# Editing an antibody against a Micromonosporaceae carrier domain

A phenylalanine sits near the start of a helix in this target, a carrier domain-containing protein from Micromonosporaceae. An aspartate and a serine precede it, and greasy and acidic side chains follow. The binder was an antibody Fv facing this patch. All structures and outcomes here were computed, not measured, with each edit judged by how a model rated the predicted interface.

Target, possibly one domain of the protein: MQATFAAVAERISVTSGVAVDRLRPETTLKELALDSFLLVEMAVDLQEEFDAIFTQEDLHRVSTVGDLVELLNTTQAADVRARSAANHG

Starting antibody: VH: QVQLVESGGGSVQPGRSLRLSCEASGFTLSNGNMHWVRQPPGKGLEWVSSIDDIIDIIAYADSVKGRFTISRDNARNSLYLQMNSLRLEDTAFYYCAKWIVGGDDWGAYPTYWGQGTLVTVSS VL: QSVLTQPPSASGTPGQRVTISCSGSSSNIGANSVYWYQQLPGTAPKLLIYRNNNRPSGVPDRFSGSRSGTSASLAISGLRSEDEADYYCAAADNSDGIKRVFGTGTKVTVL

A model of the two together, with the target as the first chain:
Amino acid sequence: MQATFAAVAERISVTSGVAVDRLRPETTLKELALDSFLLVEMAVDLQEEFDAIFTQEDLHRVSTVGDLVELLNTTQAADVRARSAANHG
Amino acid sequence: QVQLVESGGGSVQPGRSLRLSCEASGFTLSNGNMHWVRQPPGKGLEWVSSIDDIIDIIAYADSVKGRFTISRDNARNSLYLQMNSLRLEDTAFYYCAKWIVGGDDWGAYPTYWGQGTLVTVSS
Amino acid sequence: QSVLTQPPSASGTPGQRVTISCSGSSSNIGANSVYWYQQLPGTAPKLLIYRNNNRPSGVPDRFSGSRSGTSASLAISGLRSEDEADYYCAAADNSDGIKRVFGTGTKVTVL
């Protein structure tokens, strides 16, 4: 399922308490004032909602909400499995 | 076997200080979210403080803010709680806990608990 | 205001279903996942349910959790004598920085 900024922003708003209309693609994850535990819980929720598979290392390389949306869209579960099978040669 | 072991509890008079320690074995404390939680005898659990070294965040319950200091020493694989200006209401079992466990990508098992150490504040 | 409300006690006979409510606010349960802990007499708390409705390895499937709005619930089906314990809900609270709150605790008695 493709992630949109609007859908991801709604999830972030619930977890962080930041109003959804104050979230922008350039908003940084650090600005959200979430600790690593809450960031992990948000990441798990997003992976389930959008059927994506990424690692905590992938998350640590994300700076902004827009980057997070892109991460979700480039790590769809089917694509990750296909890449993993291709690399096993 | 993974364990958290608290130590440093004891009996003290009001206004005195104690330092609690929590040593981890079987896993590392680094890159995680560590907590102190207390429980007065016969009463419920109360969160006291947390430290998160991934995001550099430390938090305290209002009841202990300004009196207690949480810290950790990664080289000793240990978590500490410096408790100053102790009061009668600080009497409790003090547990350390880890809420996020590294090494499984997403911390699917966010809590290990120690067995607790008793702090008694009485005159 | 940083407390989750639970009934002080609940009871049942072996085989019955017992539910424990946990009531919070928009800044805790309304925003964040709920955790449940079991505390047997004289022991440290043990994680029973994580992220609302997940069981760690070794926790029987007769324990289940749910979260809706600003409330959560723990259910124990097929009640057994070894379930006699104190039960606590917990959640993060984002009203003033990053804090944690526990429920007031529920003592479950098996009759």

Numbering runs sequentially along each chain. Antibody residues are marked heavy or light, and all others belong to the target. Each mutant was compared with the parent sequence, the best design up to that point.

## Heavy I100V + light Y35F + light R51Y

Heavy I100V + light Y35F + light R51Y was predicted to weaken binding greatly, and no reliable pose emerged. In the parent sequence, heavy Ile100 (CDR-H3) grazed Phe37 and light Arg51 (CDR-L2) lay against Glu41. Light Tyr35 (CDR-L1) touched both target residues and hydrogen-bonded to Glu41. Removing a hydroxyl and a positive charge beside that carboxylate may have been the problem.

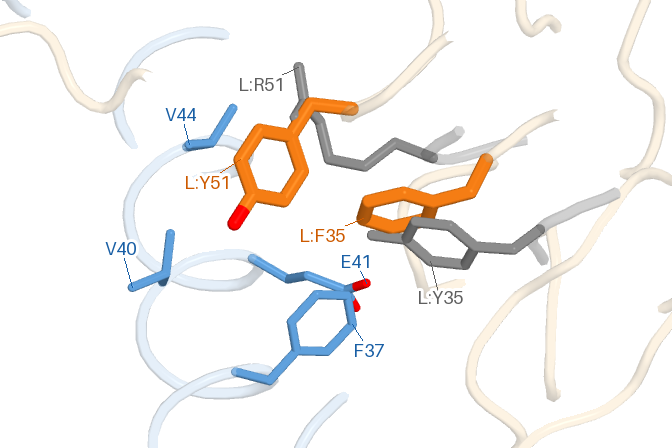
Light R51Y and Y35F near Phe37, Val40, Glu41 and Val44, with old side chains gray, new ones orange and target residues blue. In every panel, a dashed line is a polar contact in that particular model; the description keeps to bonds found in a majority of the models.

## Light N32F

With light N32F, the antibody was predicted to bind much more tightly. The CDR-L1 asparagine had only brushed Thr15 and Leu38, whereas phenylalanine packed against both, and light Arg100 now reached Leu38 too. A large nonpolar ring probably suited this greasy spot better than a small amide. The edit was carried forward.

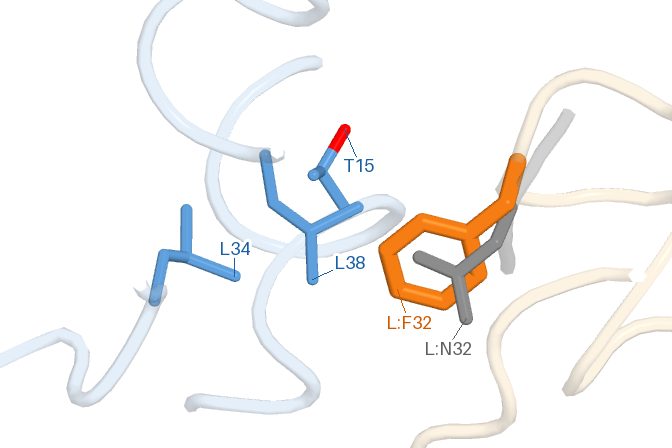
Light N32F beside Thr15, Leu34 and Leu38.

## Heavy D52Q + heavy I57F + light F32Y

Heavy D52Q + heavy I57F + light F32Y was far less likely to bind, by the model, which found no dependable pose. In CDR-H2, heavy Asp52 had hydrogen-bonded to the side chain and backbone of Ser36, despite the like charge of nearby Asp35, and heavy Ile57 had rested on Ala33. Longer side chains may not have fitted there, though the hydroxyl added to light Phe32, near Leu38, could also have hurt.

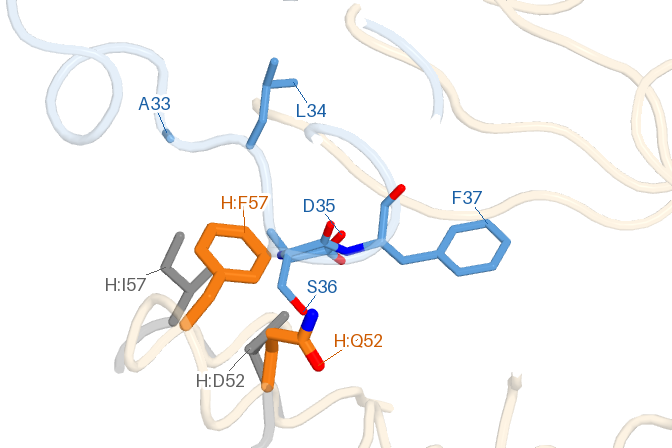
Heavy D52Q and I57F laid onto the parent's pose, near Ala33, Leu34, Asp35, Ser36 and Phe37.

## Heavy I100E

Heavy I100E was predicted to be tolerated, leaving the parent sequence in place. Glutamate skimmed Phe37 just as isoleucine had, which may explain why a new charge mattered so little. Light Arg51 lost its packing on Glu41 at no evident cost.

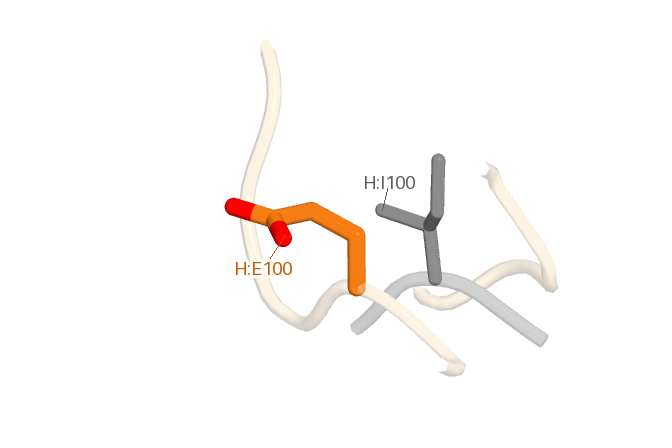
Heavy I100E, with no target residue close enough to draw.

## Heavy I100E + heavy G102L + light G30V

The combination heavy I100E + heavy G102L + light G30V was computed to be favorable and became the parent sequence. Heavy position 102 (CDR-H3) went from a faint contact with Gln56 to a hydrogen bond through its own backbone. Light position 30 (CDR-L1) lost a slight touch on Val14, while light Phe32 gained Leu34 and light Arg51 again eased off Glu41.

Heavy I100E had been neutral alone, which points toward the glycine replacements. They may have restricted their loops helpfully, but neither was tested separately.

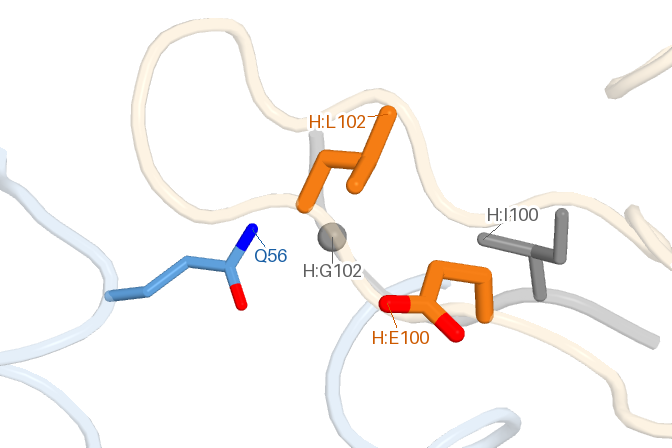
Heavy G102L and I100E, with Gln56.

## Heavy I55A + heavy L102F + heavy Y109W

Heavy I55A + heavy L102F + heavy Y109W was predicted to be very damaging. The new CDR-H3 rings did find partners: heavy Phe102 met Val40 in place of the bond to Gln56, and heavy Trp109 pressed on Phe37, which tyrosine had only grazed. But shrinking heavy Ile55 (CDR-H2) gave up packing on Asp35, Ser36 and Leu39, and heavy Asp52 lost its bonds to Ser36. That loosened grip probably outweighed the gains.

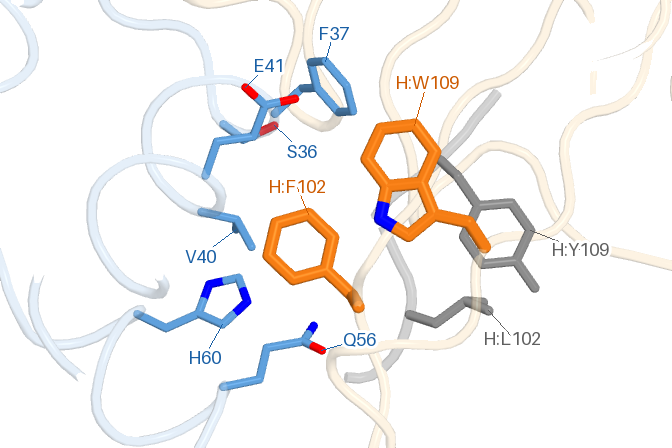
Heavy L102F and Y109W near Ser36, Phe37, Val40, Glu41, Gln56 and His60.

## Heavy Y109F + light S33H + light A92I

Heavy Y109F + light S33H + light A92I was computed to be strongly unfavorable, with no trustworthy pose. Heavy Tyr109 and light Ser33 (CDR-L1) had made only glancing contacts, with Phe37 and Glu41 respectively. Light Ala92 (CDR-L3) already sat against Leu38, so a branched isoleucine may have crowded it.

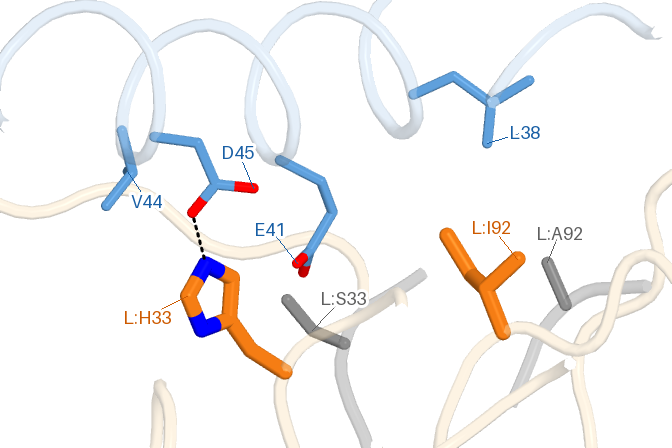
Light S33H and A92I near Leu38, Glu41, Val44 and Asp45.

## Heavy L102V + heavy A108Y

Heavy L102V + heavy A108Y left predicted binding about the same and was not kept. Heavy position 102 lost its backbone bond to Gln56, and heavy position 108, also in CDR-H3, stopped packing on Phe37 and Val40. Neither new residue held a steady contact, suggesting that the old ones were dispensable.

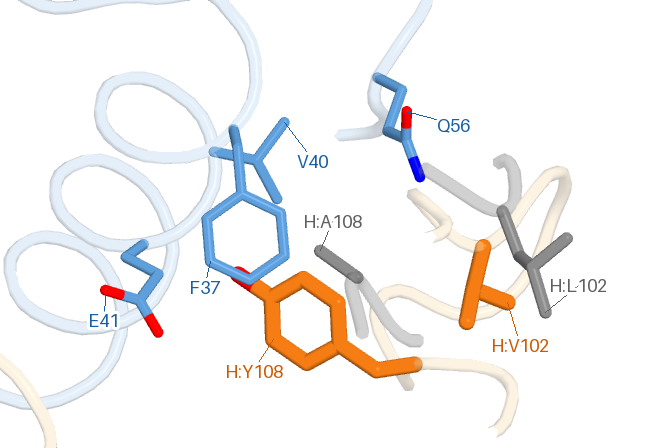
Heavy A108Y and L102V near Phe37, Val40, Glu41 and Gln56.

## Heavy G103Y + light R100H

The mutant with heavy G103Y + light R100H was predicted to bind more weakly. Heavy position 103 (CDR-H3) stayed at the fringe of Gln56. In CDR-L3, histidine kept light Arg100's packing on Leu38 but not its salt bridge to Asp35. Histidine is shorter and mostly uncharged, making the lost bridge the likelier cause.

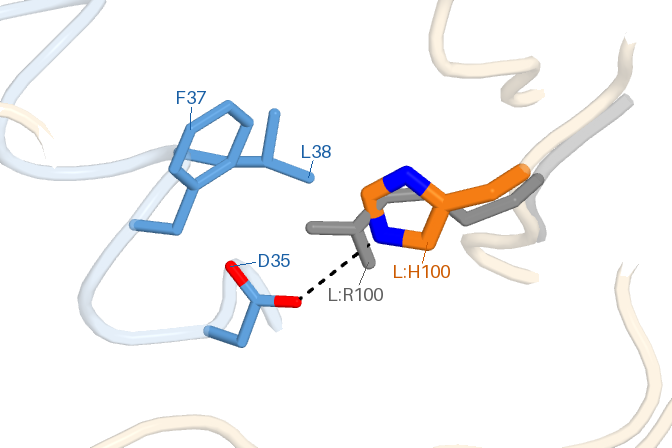
Light R100H beside Asp35, Phe37 and Leu38.

## Light R51A + light R100S

Light R51A + light R100S was predicted to weaken binding severely, and the model could not settle on a pose. Light Arg51 had been only loosely touching Glu41 and Val44, while light Arg100 had engaged Asp35 and Leu38. Stripping two positive charges from a binder facing an acidic surface plausibly explains the drop.

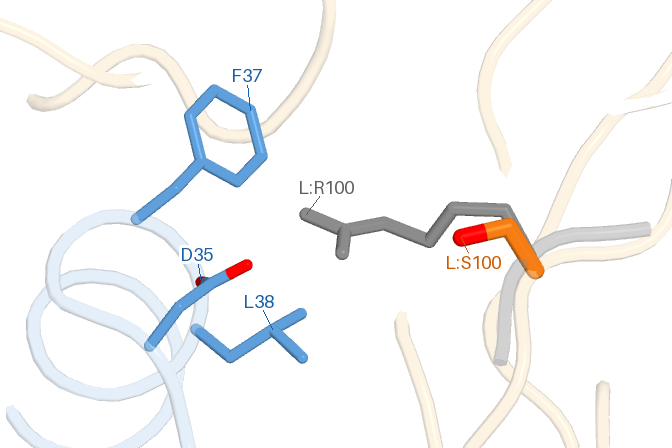
Light R100S laid onto the parent's pose, near Asp35, Phe37 and Leu38.

## Heavy A108D + light S33N

Heavy A108D + light S33N was predicted to be advantageous, and both edits were carried forward. Where light Ser33 had hardly reached Glu41, the longer asparagine hydrogen-bonded to Glu41 and Asp45. Heavy Tyr109 also bonded to Glu41, and light Arg51 packed against it while forming a salt bridge with Glu48.

In exchange, heavy position 108 let go of Phe37 and Val40, heavy Asn33 (CDR-H1) of Asp35 and Phe37, and heavy Trp106 of Ala43. The richer polar network probably drove the gain, though either edit could have brought it about.

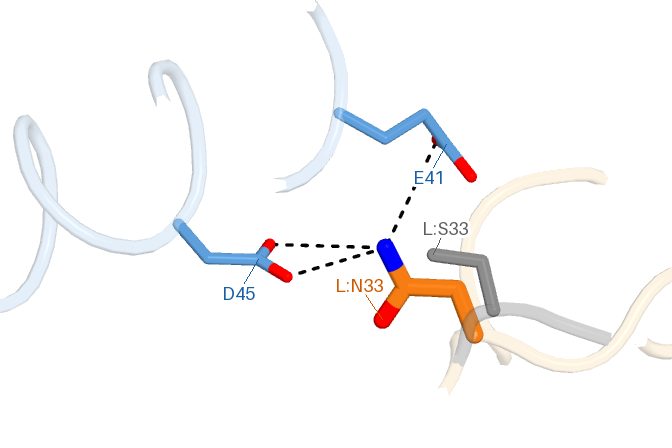
Light S33N beside Glu41 and Asp45.

## Light A31W

Light A31W made the antibody less likely to bind, by the model. Tryptophan kept this CDR-L1 position against Val14, but the backbone hydrogen bond to Thr15 disappeared and light Phe32 left Leu34. Heavy Asn33 regained its bond to Asp35, apparently too little to offset a loop disturbed by the bulky ring.

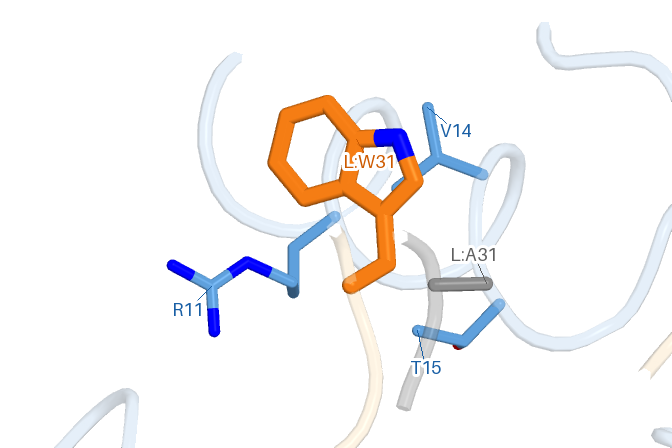
Light A31W near Arg11, Val14 and Thr15.

## Heavy D52N + heavy D56Q + heavy W99T

For heavy D52N + heavy D56Q + heavy W99T, the computed effect was highly unfavorable, and no credible pose remained. Heavy Asp56 (CDR-H2) had held no lasting contact, but heavy Asp52 had bonded to Ser36 and heavy Trp99 (CDR-H3) had covered Phe37. Threonine offers far less surface than tryptophan, and any relief of repulsion from Asp35 did not rescue the mutant.

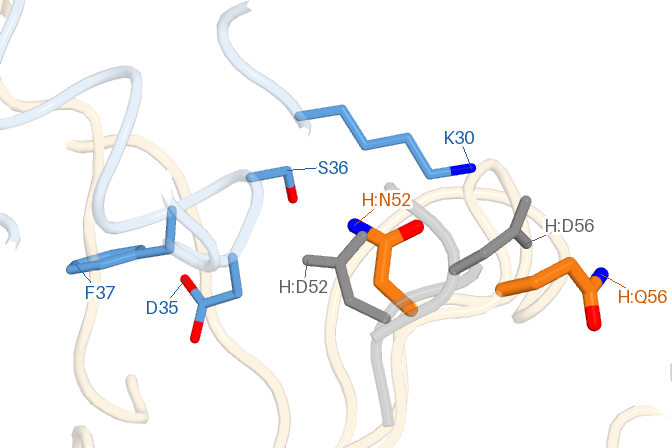
Heavy D52N and D56Q laid onto the parent's pose, near Lys30, Asp35, Ser36 and Phe37.

## Heavy E100D + heavy G103L + light R100E

Heavy E100D + heavy G103L + light R100E was predicted to bind far more weakly, without a convincing pose. The heavy positions had been marginal, near Phe37 and Gln56. The light edit swapped Asp35's positive partner for a negative one, making repulsion the leading suspect.

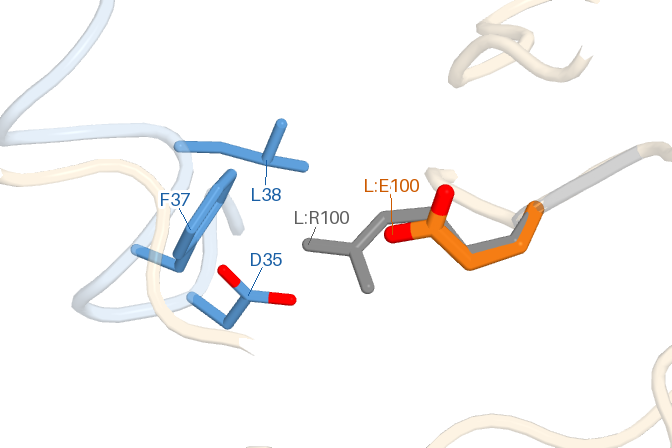
Light R100E laid onto the parent's pose, near Asp35, Phe37 and Leu38.

## Heavy W106N

Heavy W106N was predicted to be damaging. This CDR-H3 tryptophan had spanned Val40, Val44, Phe54, Thr55 and Gln56, and asparagine held none of them. Heavy Tyr109 also lost Phe37 and Glu41, and light Ala31 lost its bond to Thr15. Heavy Asn33 picked up Asp35 and Phe37, and heavy Ile54 reached His60, but these apparently could not replace the broad ring.

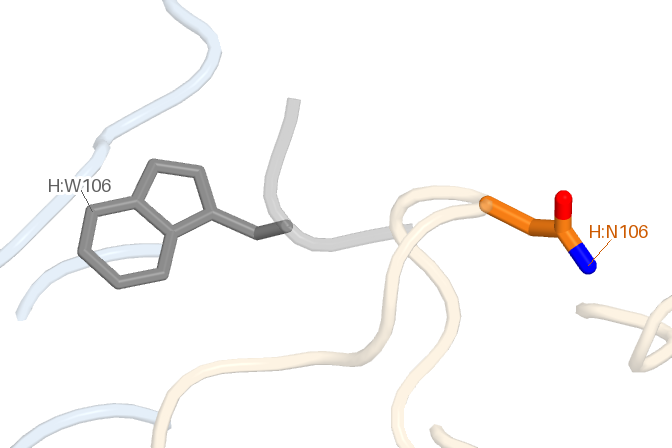
Heavy W106N, with the parent laid onto the mutant's pose and no target residue close enough to draw.

## The resulting antibody

The best design carried heavy I100E + G102L + A108D and light G30V + N32F + S33N. It had a confidently modelled interface and was predicted to bind much more tightly than the start.

Final sequence: VH: QVQLVESGGGSVQPGRSLRLSCEASGFTLSNGNMHWVRQPPGKGLEWVSSIDDIIDIIAYADSVKGRFTISRDNARNSLYLQMNSLRLEDTAFYYCAKWEVLGDDWGDYPTYWGQGTLVTVSS VL: QSVLTQPPSASGTPGQRVTISCSGSSSNIVAFNVYWYQQLPGTAPKLLIYRNNNRPSGVPDRFSGSRSGTSASLAISGLRSEDEADYYCAAADNSDGIKRVFGTGTKVTVL

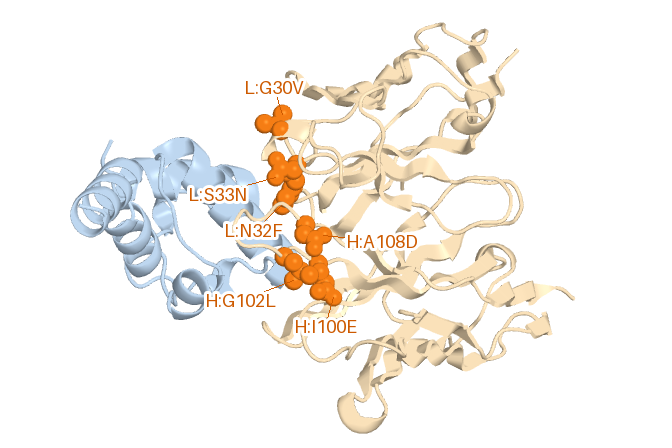
The final complex, with the target pale blue, the antibody pale orange and side chains that differ from the start as orange spheres.

## What this target wants

The predictions favor aromatic side chains on the nonpolar patches. Single edits gave the clearest evidence: phenylalanine at light 32 against Thr15, Leu34 and Leu38, and tryptophan at heavy 106 across Val40, Val44 and Phe54. Heavy Trp99 on Phe37 and heavy Ile55 by Leu39 also look worth keeping.

The acidic residues appear to want positive charges and hydrogen-bond donors, though this rests on combined edits. Light Arg100 paired with Asp35, and light Arg51 ended up bridging Glu41, Asp45 and Glu48. Light Asn33, light Tyr35 and heavy Tyr109 all bonded to Glu41. Heavy Asp52 was an exception to the charge pattern, holding Ser36 right beside Asp35.

The predictions argue against bulk at light 31 and, less certainly, light 92, and against giving up light Arg100, heavy Asp52 or the large nonpolar contacts. Heavy 100, 102 and 108 appeared to leave more room for variation.